# Sequence Changes in a Minibinder Against the Methyltransferase UbiE

The surface covered here is a largely greasy patch built from the target's flexible N-terminal end, two helices and two nearby loops, with a few charged and polar groups at its rim. The target is UbiE, a ubiquinone/menaquinone biosynthesis C-methyltransferase from unclassified bacteria. The binder is a 69-residue minibinder. All structures and binding outcomes below are computed, and none has been tested in the laboratory.

Target sequence: MFARPGEIISFLKEKKYLTQNMNGADFGCGSGYFSVLLAQTVLPSGTIYAIDIQDEVLKEASEFANNLGIKNIRFLKQNLETTTGLAISPLDFVFISQVLYQSKEPEKILKNAYQVLKTNGFLIIFEPQKNNFLFQNQEVYPQEKIEEICSQLGFKLIDHKNYPGYFLLIFQK

Starting design: MDVKKIDFKKISVEDLKKLIKYLKKNKKFDEIYDLFKLYMKYIIKTAKSVESLKKASEKFEKLYDLVYE

Predicted complex (target, then binder):
Amino acid sequence: MFARPGEIISFLKEKKYLTQNMNGADFGCGSGYFSVLLAQTVLPSGTIYAIDIQDEVLKEASEFANNLGIKNIRFLKQNLETTTGLAISPLDFVFISQVLYQSKEPEKILKNAYQVLKTNGFLIIFEPQKNNFLFQNQEVYPQEKIEEICSQLGFKLIDHKNYPGYFLLIFQK
Amino acid sequence: MDVKKIDFKKISVEDLKKLIKYLKKNKKFDEIYDLFKLYMKYIIKTAKSVESLKKASEKFEKLYDLVYE
């Protein structure tokens, strides 16, 4: 799972999509790399809900956070493609990184993000582009389809940025 | 070259750059994927602070960008 960690966090902070004391979620948190960076940024009083379907990755992410002294992450095992009505709300932002491109039910994941967000909360999507040569043997979910689904759910696209092989979209509820 | 046997503690950044350029030139994208996956796991496993994590990640991003040159 490849990330552009420092550059994305810096952009989000500069634009005020990510600030101190926010509460947020990391949908499909994997190793917890983004979760620890998000958690540090929302200190002193913010909380990050790190969500993944796999016990093994949640255990690794928890150990990683503990090794770094990060204490404001709550780890949750959930299948975001099948869960209806997450018991976490209201949130200032939802972060989705490298989850949608391989999902069979991306609209359900995005609907869960909509449901947990405050009015005016941010949905932050970081996903591989079609031309990402590291994913040459995989079909990636088209950016325009993500935009269509988010619009139909009621999100407004307010910002975007391209990175080598990836795109970043910022939606507001 | 067997990317799965690399000792990321000992290998120089310059040798990693040479390896990535070689793999890219020879279109060995699966091996580049494995290299980056293993290197990211190493960074996560060995980080002692958020500051050291950020510094290691900046080095990783520069190696990743070589793939797009």

Binder helices 2 and 3 make the contacts. Helix 2 lays F29, I32, Y33 and F36 along target residues F2, F133, L134 and Q136, while M40 and I44 reach target Y33 and F64. Helix 3 sets V50 and L53 near target Y33, Q40, F64 and L68. Farther along it, E61 and D65 lie by target R4, and Y64, V67 and Y68 face the loops around N132–L134 and P164–Y166. Each variant below is compared with the working design, the best one so far.

1. The first variant combines V50→Q and L53→F, both on helix 3. V50 packs on target Q40, L68 and I70; L53 packs on target Y33 and F64. The pair is predicted to bind more tightly than the start, and becomes the working design. Q50 now hydrogen-bonds to target Q40 and to the backbone of L68, while F53 keeps its old contacts and adds L68. A polar side chain beside a polar one, and a larger ring among greasy residues, plausibly both help, but the pair does not separate them.

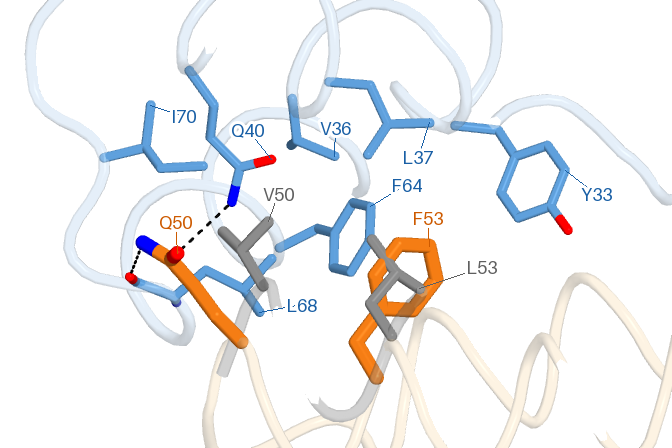
Close-up of V50→Q and L53→F near target Y33, V36, L37, Q40, F64, L68 and I70, with the old side chains gray, the new ones orange and the target's residues blue. In every panel, a dashed line is a polar contact in that particular model; the discussion ignores those that don't recur across predictions.

2. Next come F29→L on helix 2 and E61→G on helix 3. F29 packs on target F133 and Q136, and E61 packs on target R4. This variant is predicted to bind about as tightly as the working design, which stays unchanged. L29 holds the same two neighbors, and G61 still reaches R4 through a backbone hydrogen bond. The preserved contacts probably explain the small effect.

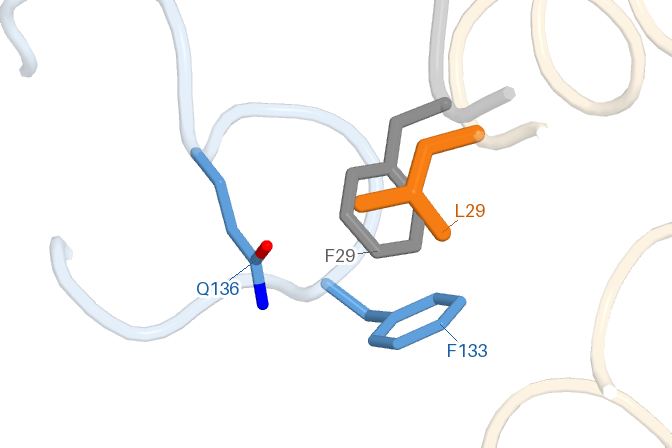
Close-up of F29→L beside target F133 and Q136.

3. Two tryptophans enter together: Y33→W on helix 2 and V67→W on helix 3. The binder's Y33 packs on target M1, L134 and F135 and hydrogen-bonds to target Y101; V67 only grazes F133 and L134. The prediction is weaker binding, so the change is dropped. W67 actually gains neighbors, among them N132, P164 and Y166, but W33 loses the bond to Y101, and binder Y68 loses its bond to N132. Lost polar contacts may outweigh the added bulk.

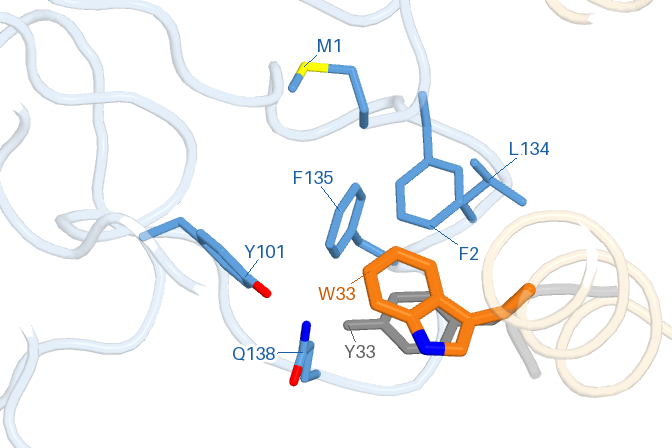
Close-up of Y33→W near target M1, F2, Y101, L134, F135 and Q138.

4. This variant carries F53→I and D65→N, both on helix 3. F53 packs on target Y33, F64 and L68, and D65 forms a salt bridge with target R4. With both changed, the variant is predicted to bind much more weakly, and it is not kept. I53 no longer touches target Y33, and N65 has only a hydrogen bond to R4. A smaller, non-aromatic side chain and a lost charge could each contribute.

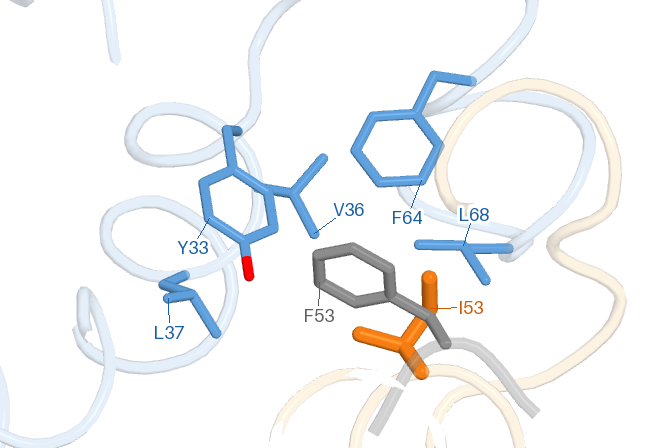
Close-up of F53→I near target Y33, V36, L37, F64 and L68.

5. Here F36→M on helix 2 is paired with K48→T in the loop between helices 2 and 3. F36 packs on target L134, while K48 lies only at the edge of target N67. No real difference in binding is predicted, and the working design stands. M36 makes just a glancing contact with M1, and T48 sits near N67 much as lysine did. The aromatic ring at position 36 seems to contribute little.

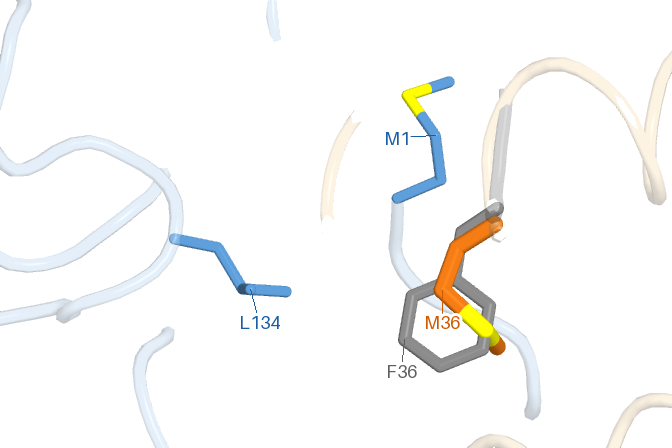
Close-up of F36→M near target M1 and L134.

6. Neighbors on helix 3 change together in Y64→L and D65→A. Y64 packs on target F2 and A3; D65 holds its salt bridge with target R4. Predicted binding is about the same, and neither change is carried forward. L64 keeps F2 but not A3, and A65 hardly meets R4. Elsewhere, binder S57 gains a hydrogen bond to target Y33 and E61 comes to rest on P5, which may offset the lost charge pair.

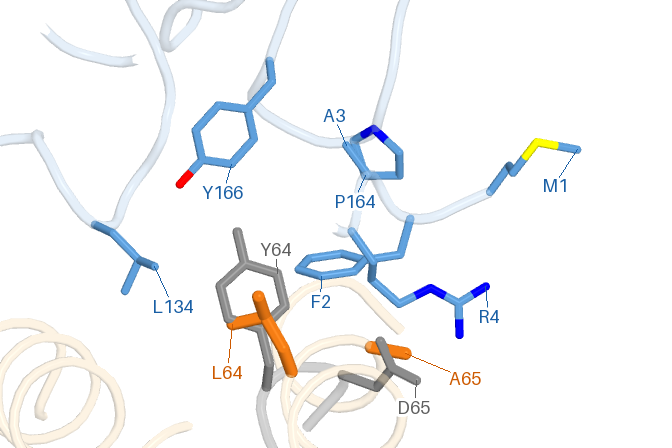
Close-up of Y64→L and D65→A near target M1, F2, A3, R4, L134, P164 and Y166.

7. F29→W and F36→M are both on helix 2. F29 lies against target F133 and Q136, F36 against L134. The variant is predicted to bind neither better nor worse to any clear degree, so the working design remains. W29 keeps both of its predecessor's neighbors, while M36 again only brushes M1. Another large, greasy side chain appears to serve at position 29.

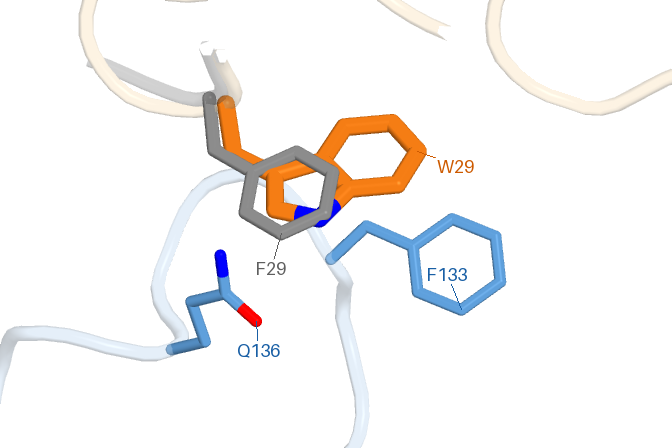
Close-up of F29→W beside target F133 and Q136.

8. Two acids are introduced, F29→D on helix 2 and Q50→E on helix 3. F29 packs on target F133 and Q136; Q50 hydrogen-bonds to target Q40 and the backbone of L68, and also packs on L68. Much weaker binding is predicted, and the variant is set aside. D29 loses Q136, while E50 keeps Q40 but loses L68 entirely. Negative charge probably suits neither spot, though the two effects cannot be separated.

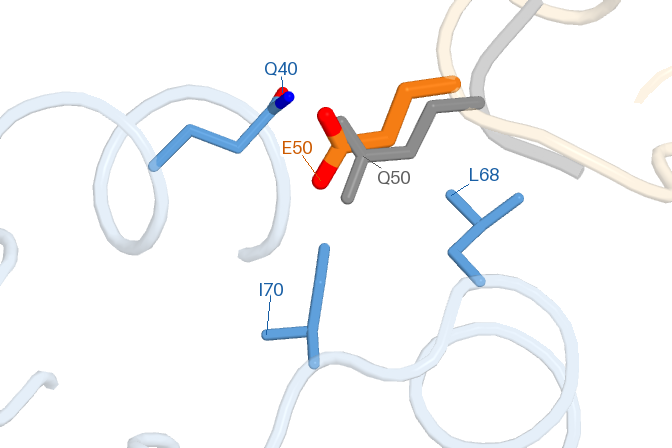
Close-up of Q50→E near target Q40, L68 and I70.

9. Four changes come at once: F29→L, Y33→E and F36→P on helix 2, and F60→M on helix 3. The first three residues cover target F133, Q136, M1, L134 and F135, with a hydrogen bond from binder Y33 to Y101; F60 packs on A3. The set is predicted to bind much more weakly and is not adopted. L29 loses steady contact, E33 keeps only L134, P36 barely meets F2, and M60 moves to P5 and target Y33. Proline tends to disrupt helices, a likely but unproven contributor.

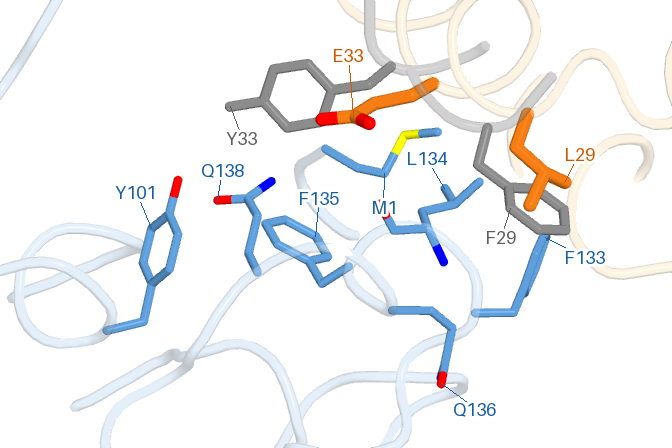
Close-up of Y33→E and F29→L near target M1, Y101, F133, L134, F135, Q136 and Q138.

10. I44→V on helix 2 joins F53→E, E61→R and Y68→K on helix 3. I44 packs on target S31, Y33 and F64; F53 on target Y33, F64 and L68; E61 on R4; and Y68 on P164, with a hydrogen bond to N132. Predicted binding is much weaker, leaving the working design in place. The model settles on no reliable placement for this variant, so its contacts cannot be read. Charge in the greasy pocket around position 53 is one plausible cause among several.

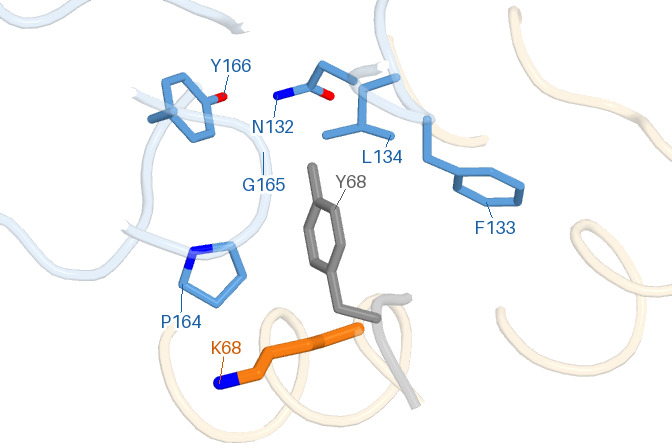
Close-up of Y68→K, with the variant laid onto the earlier design's pose, near target N132, F133, L134, P164, G165 and Y166.

11. This pair is I44→S on helix 2 and Y68→T on helix 3. I44 nestles against target S31, Y33 and F64; Y68 packs on P164 and hydrogen-bonds to N132. The variant is predicted to bind much more weakly, so both original residues stay. S44 retains only F64, and T68 retains P164 without the bond to N132. Both replacements are smaller, which probably leaves the surface less well covered.

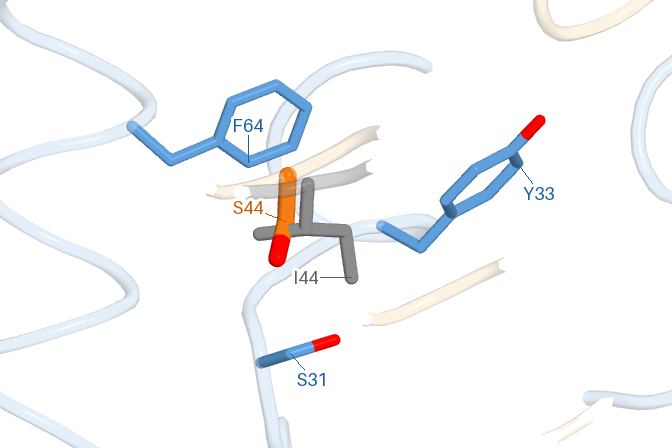
Close-up of I44→S near target S31, Y33 and F64.

12. I43→M on helix 2 is tried with F53→L on helix 3. I43 has no steady target contact, whereas F53 packs on target Y33, F64 and L68. Weaker binding is predicted, and the variant is passed over. L53 holds only F64, and M43 merely grazes target Y33. Losing the aromatic ring is the likelier cause, since position 43 lies largely outside the interface.

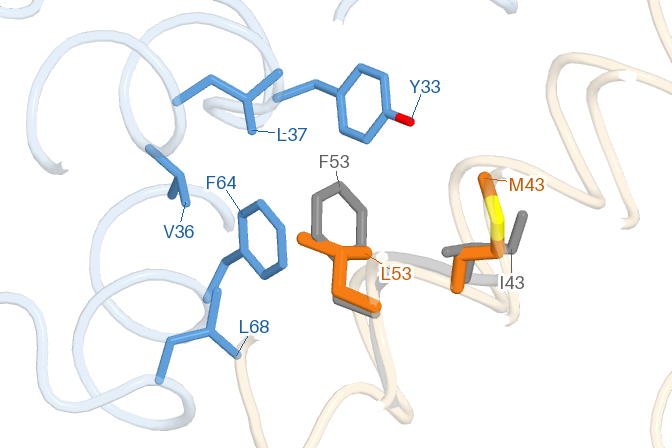
Close-up of F53→L and I43→M near target Y33, V36, L37, F64 and L68.

13. Both changes here, Y33→K and F36→L, fall on helix 2. The binder's Y33 packs on target M1, L134 and F135 and hydrogen-bonds to Y101; F36 packs on L134. Together they are predicted to bind more tightly, and this becomes the working design. K33 still packs on L134, and hydrogen-bonds to its backbone and to Q138. L36 touches M1 and L134 only lightly. Lysine's long polar side chain probably suits this mixed site, though the pair shares the credit.

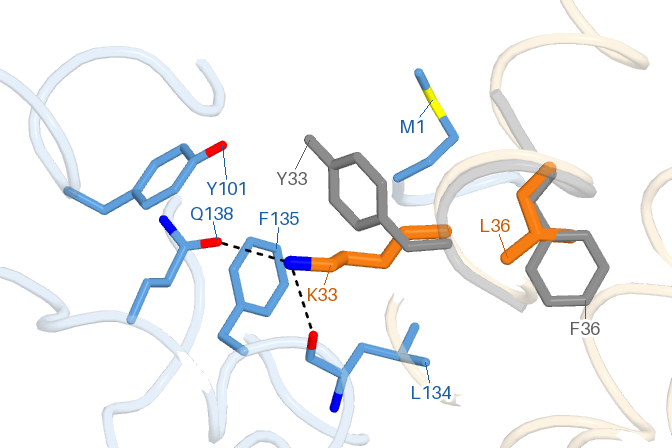
Close-up of Y33→K and F36→L near target M1, Y101, L134, F135 and Q138.

14. I32→K on helix 2 accompanies Y64→F on helix 3. I32 packs on target L134, and Y64 on F2 and A3. The result is predicted to bind much more weakly and goes no further. F64 keeps its neighbors and adds R4, while K32 trades L134 for F133. Charge on a greasy patch is the likelier problem, although the changes were not tested apart.

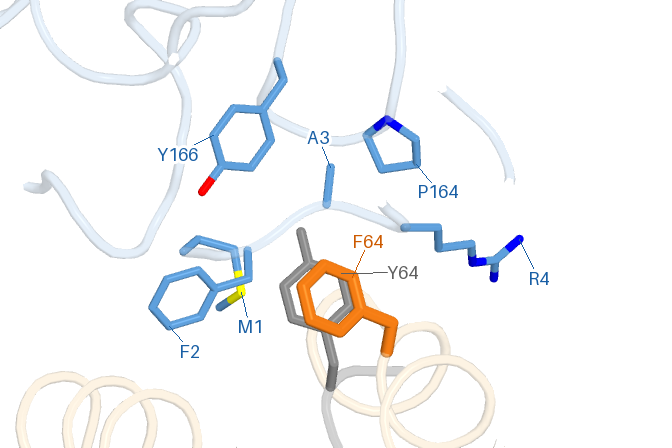
Close-up of Y64→F near target M1, F2, A3, R4, P164 and Y166.

15. S49→G lies in the loop between helices 2 and 3, and D65→S on helix 3. S49 only skims target N67 and L68; D65 holds the salt bridge with R4. This variant is predicted to bind more weakly, and the working design is kept. G49 forms a backbone-to-backbone hydrogen bond with N67, but S65 has no steady contact. The lost charge pair may matter, yet D65→A lost it too without a clear predicted penalty, so the cause stays open.

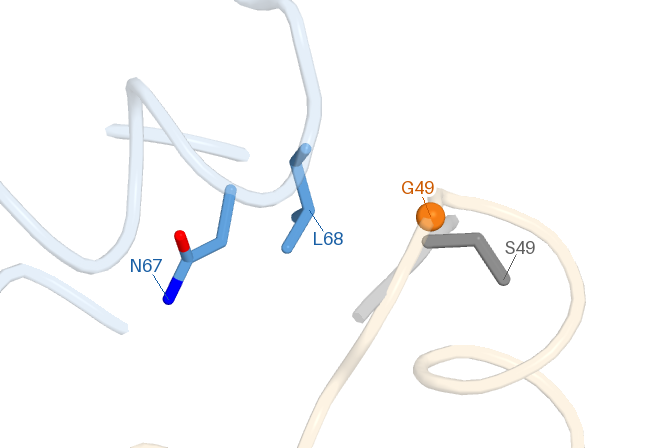
Close-up of S49→G near target N67 and L68.

16. Four changes are combined: K17→M on helix 1, M40→I and K45→R on helix 2, and Y64→I on helix 3. K17 and K45 have no steady target contact; M40 packs on target M1 and Y33, and Y64 on F2 and A3. The combination is predicted to bind more tightly and becomes the working design. R45 forms a salt bridge with target E60, I64 adds R4, and I40 keeps both old neighbors. The new pairing of opposite charges is a plausible contributor, but the credit remains shared.

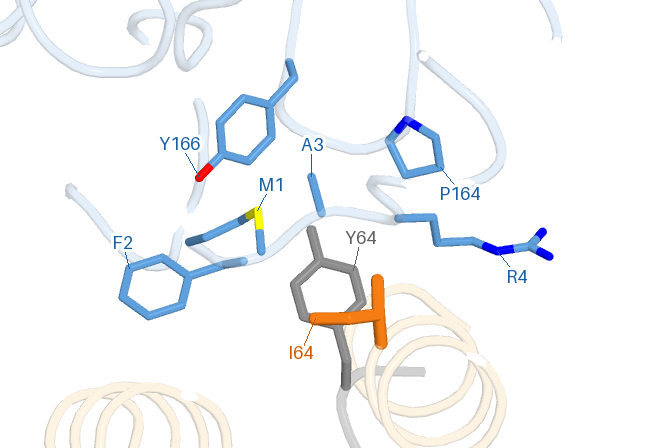
Close-up of Y64→I near target M1, F2, A3, R4, P164 and Y166.

17. I40→L and R45→K on helix 2 are joined by V67→A and Y68→F on helix 3. I40 packs on target M1 and Y33, R45 pairs with E60, and V67 packs on F133. Y68 packs on F133, P164 and G165 and hydrogen-bonds to N132 and the backbone of F2. Predicted binding is weaker, so none of the four is retained. L40 keeps its neighbors, but K45 loses E60, A67 barely reaches F133, and F68 loses both hydrogen bonds despite broader packing. Any of these losses could contribute.

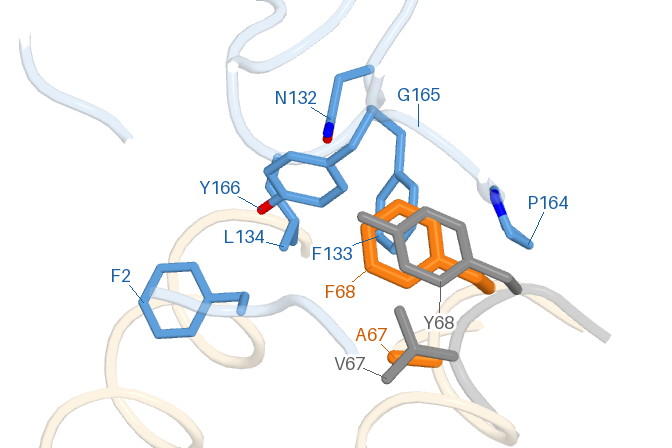
Close-up of Y68→F and V67→A near target F2, N132, F133, L134, P164, G165 and Y166.

18. K59→E and Y68→F both lie on helix 3. K59 has no steady target contact; Y68 has the packing and two hydrogen bonds just described. The variant is predicted to bind more weakly, and the working design is unchanged. F68 packs on N132, F133, L134, P164 and Y166 but again has no hydrogen bond, and binder E61 loses its salt bridge with R4. The missing hydroxyl is a likely cause, though the charge reversal at position 59 may also play a part.

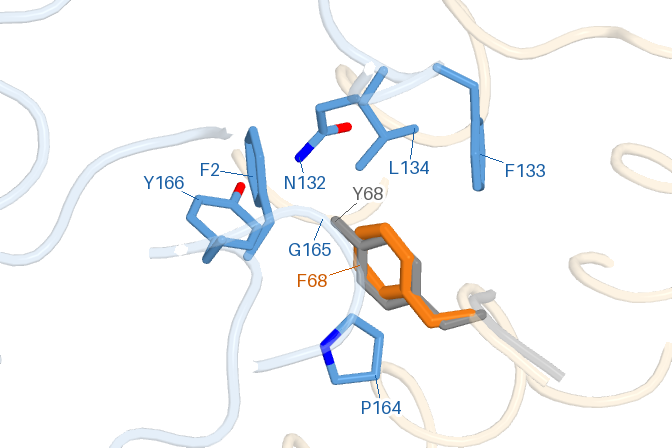
Close-up of Y68→F near target F2, N132, F133, L134, P164, G165 and Y166.

The best design overall is the variant of paragraph 16, predicted to bind much more tightly than the start. It differs by K17→M, Y33→K, F36→L, M40→I, K45→R, V50→Q, L53→F and Y64→I.

Final design: MDVKKIDFKKISVEDLMKLIKYLKKNKKFDEIKDLLKLYIKYIIRTAKSQESFKKASEKFEKLIDLVYE

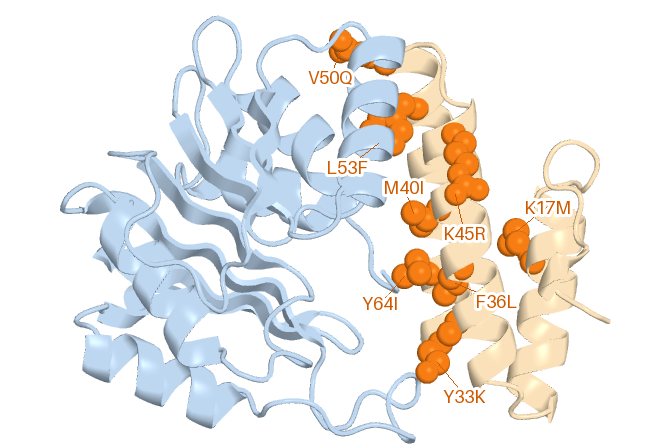
The whole final complex, with the target pale blue, the binder pale orange and the side chains that differ from the start shown as orange spheres.

What this target wants, as far as the predictions go, is a greasy core with selected polar contacts around it. The clearest preference is phenylalanine at position 53, among target Y33, V36, L37, F64 and L68: every variant replacing it with isoleucine, leucine or glutamate is predicted to be weaker, always alongside other changes. Position 44 favors isoleucine over serine, and position 32 favors isoleucine over lysine, each from a paired test. Position 29 accepts phenylalanine, tryptophan or leucine in some settings, but aspartate appears in a much weaker variant.

Tyrosine is favored at position 68, where it combines packing with hydrogen bonds; phenylalanine, threonine and lysine all appear only in weaker variants. Glutamine at 50 and lysine at 33 suit spots where polar and greasy groups meet, while glutamate appears at either only in much weaker variants. Arginine at 45 can pair with target E60, and E61 and D65 with target R4, though the value of D65 is uncertain. Positions 36 and 64 tolerate several greasy side chains. The predictions advise against acids or lysine on the greasy patches, shrinking the side chains that fill them, and trading hydrogen bonds for bulk alone.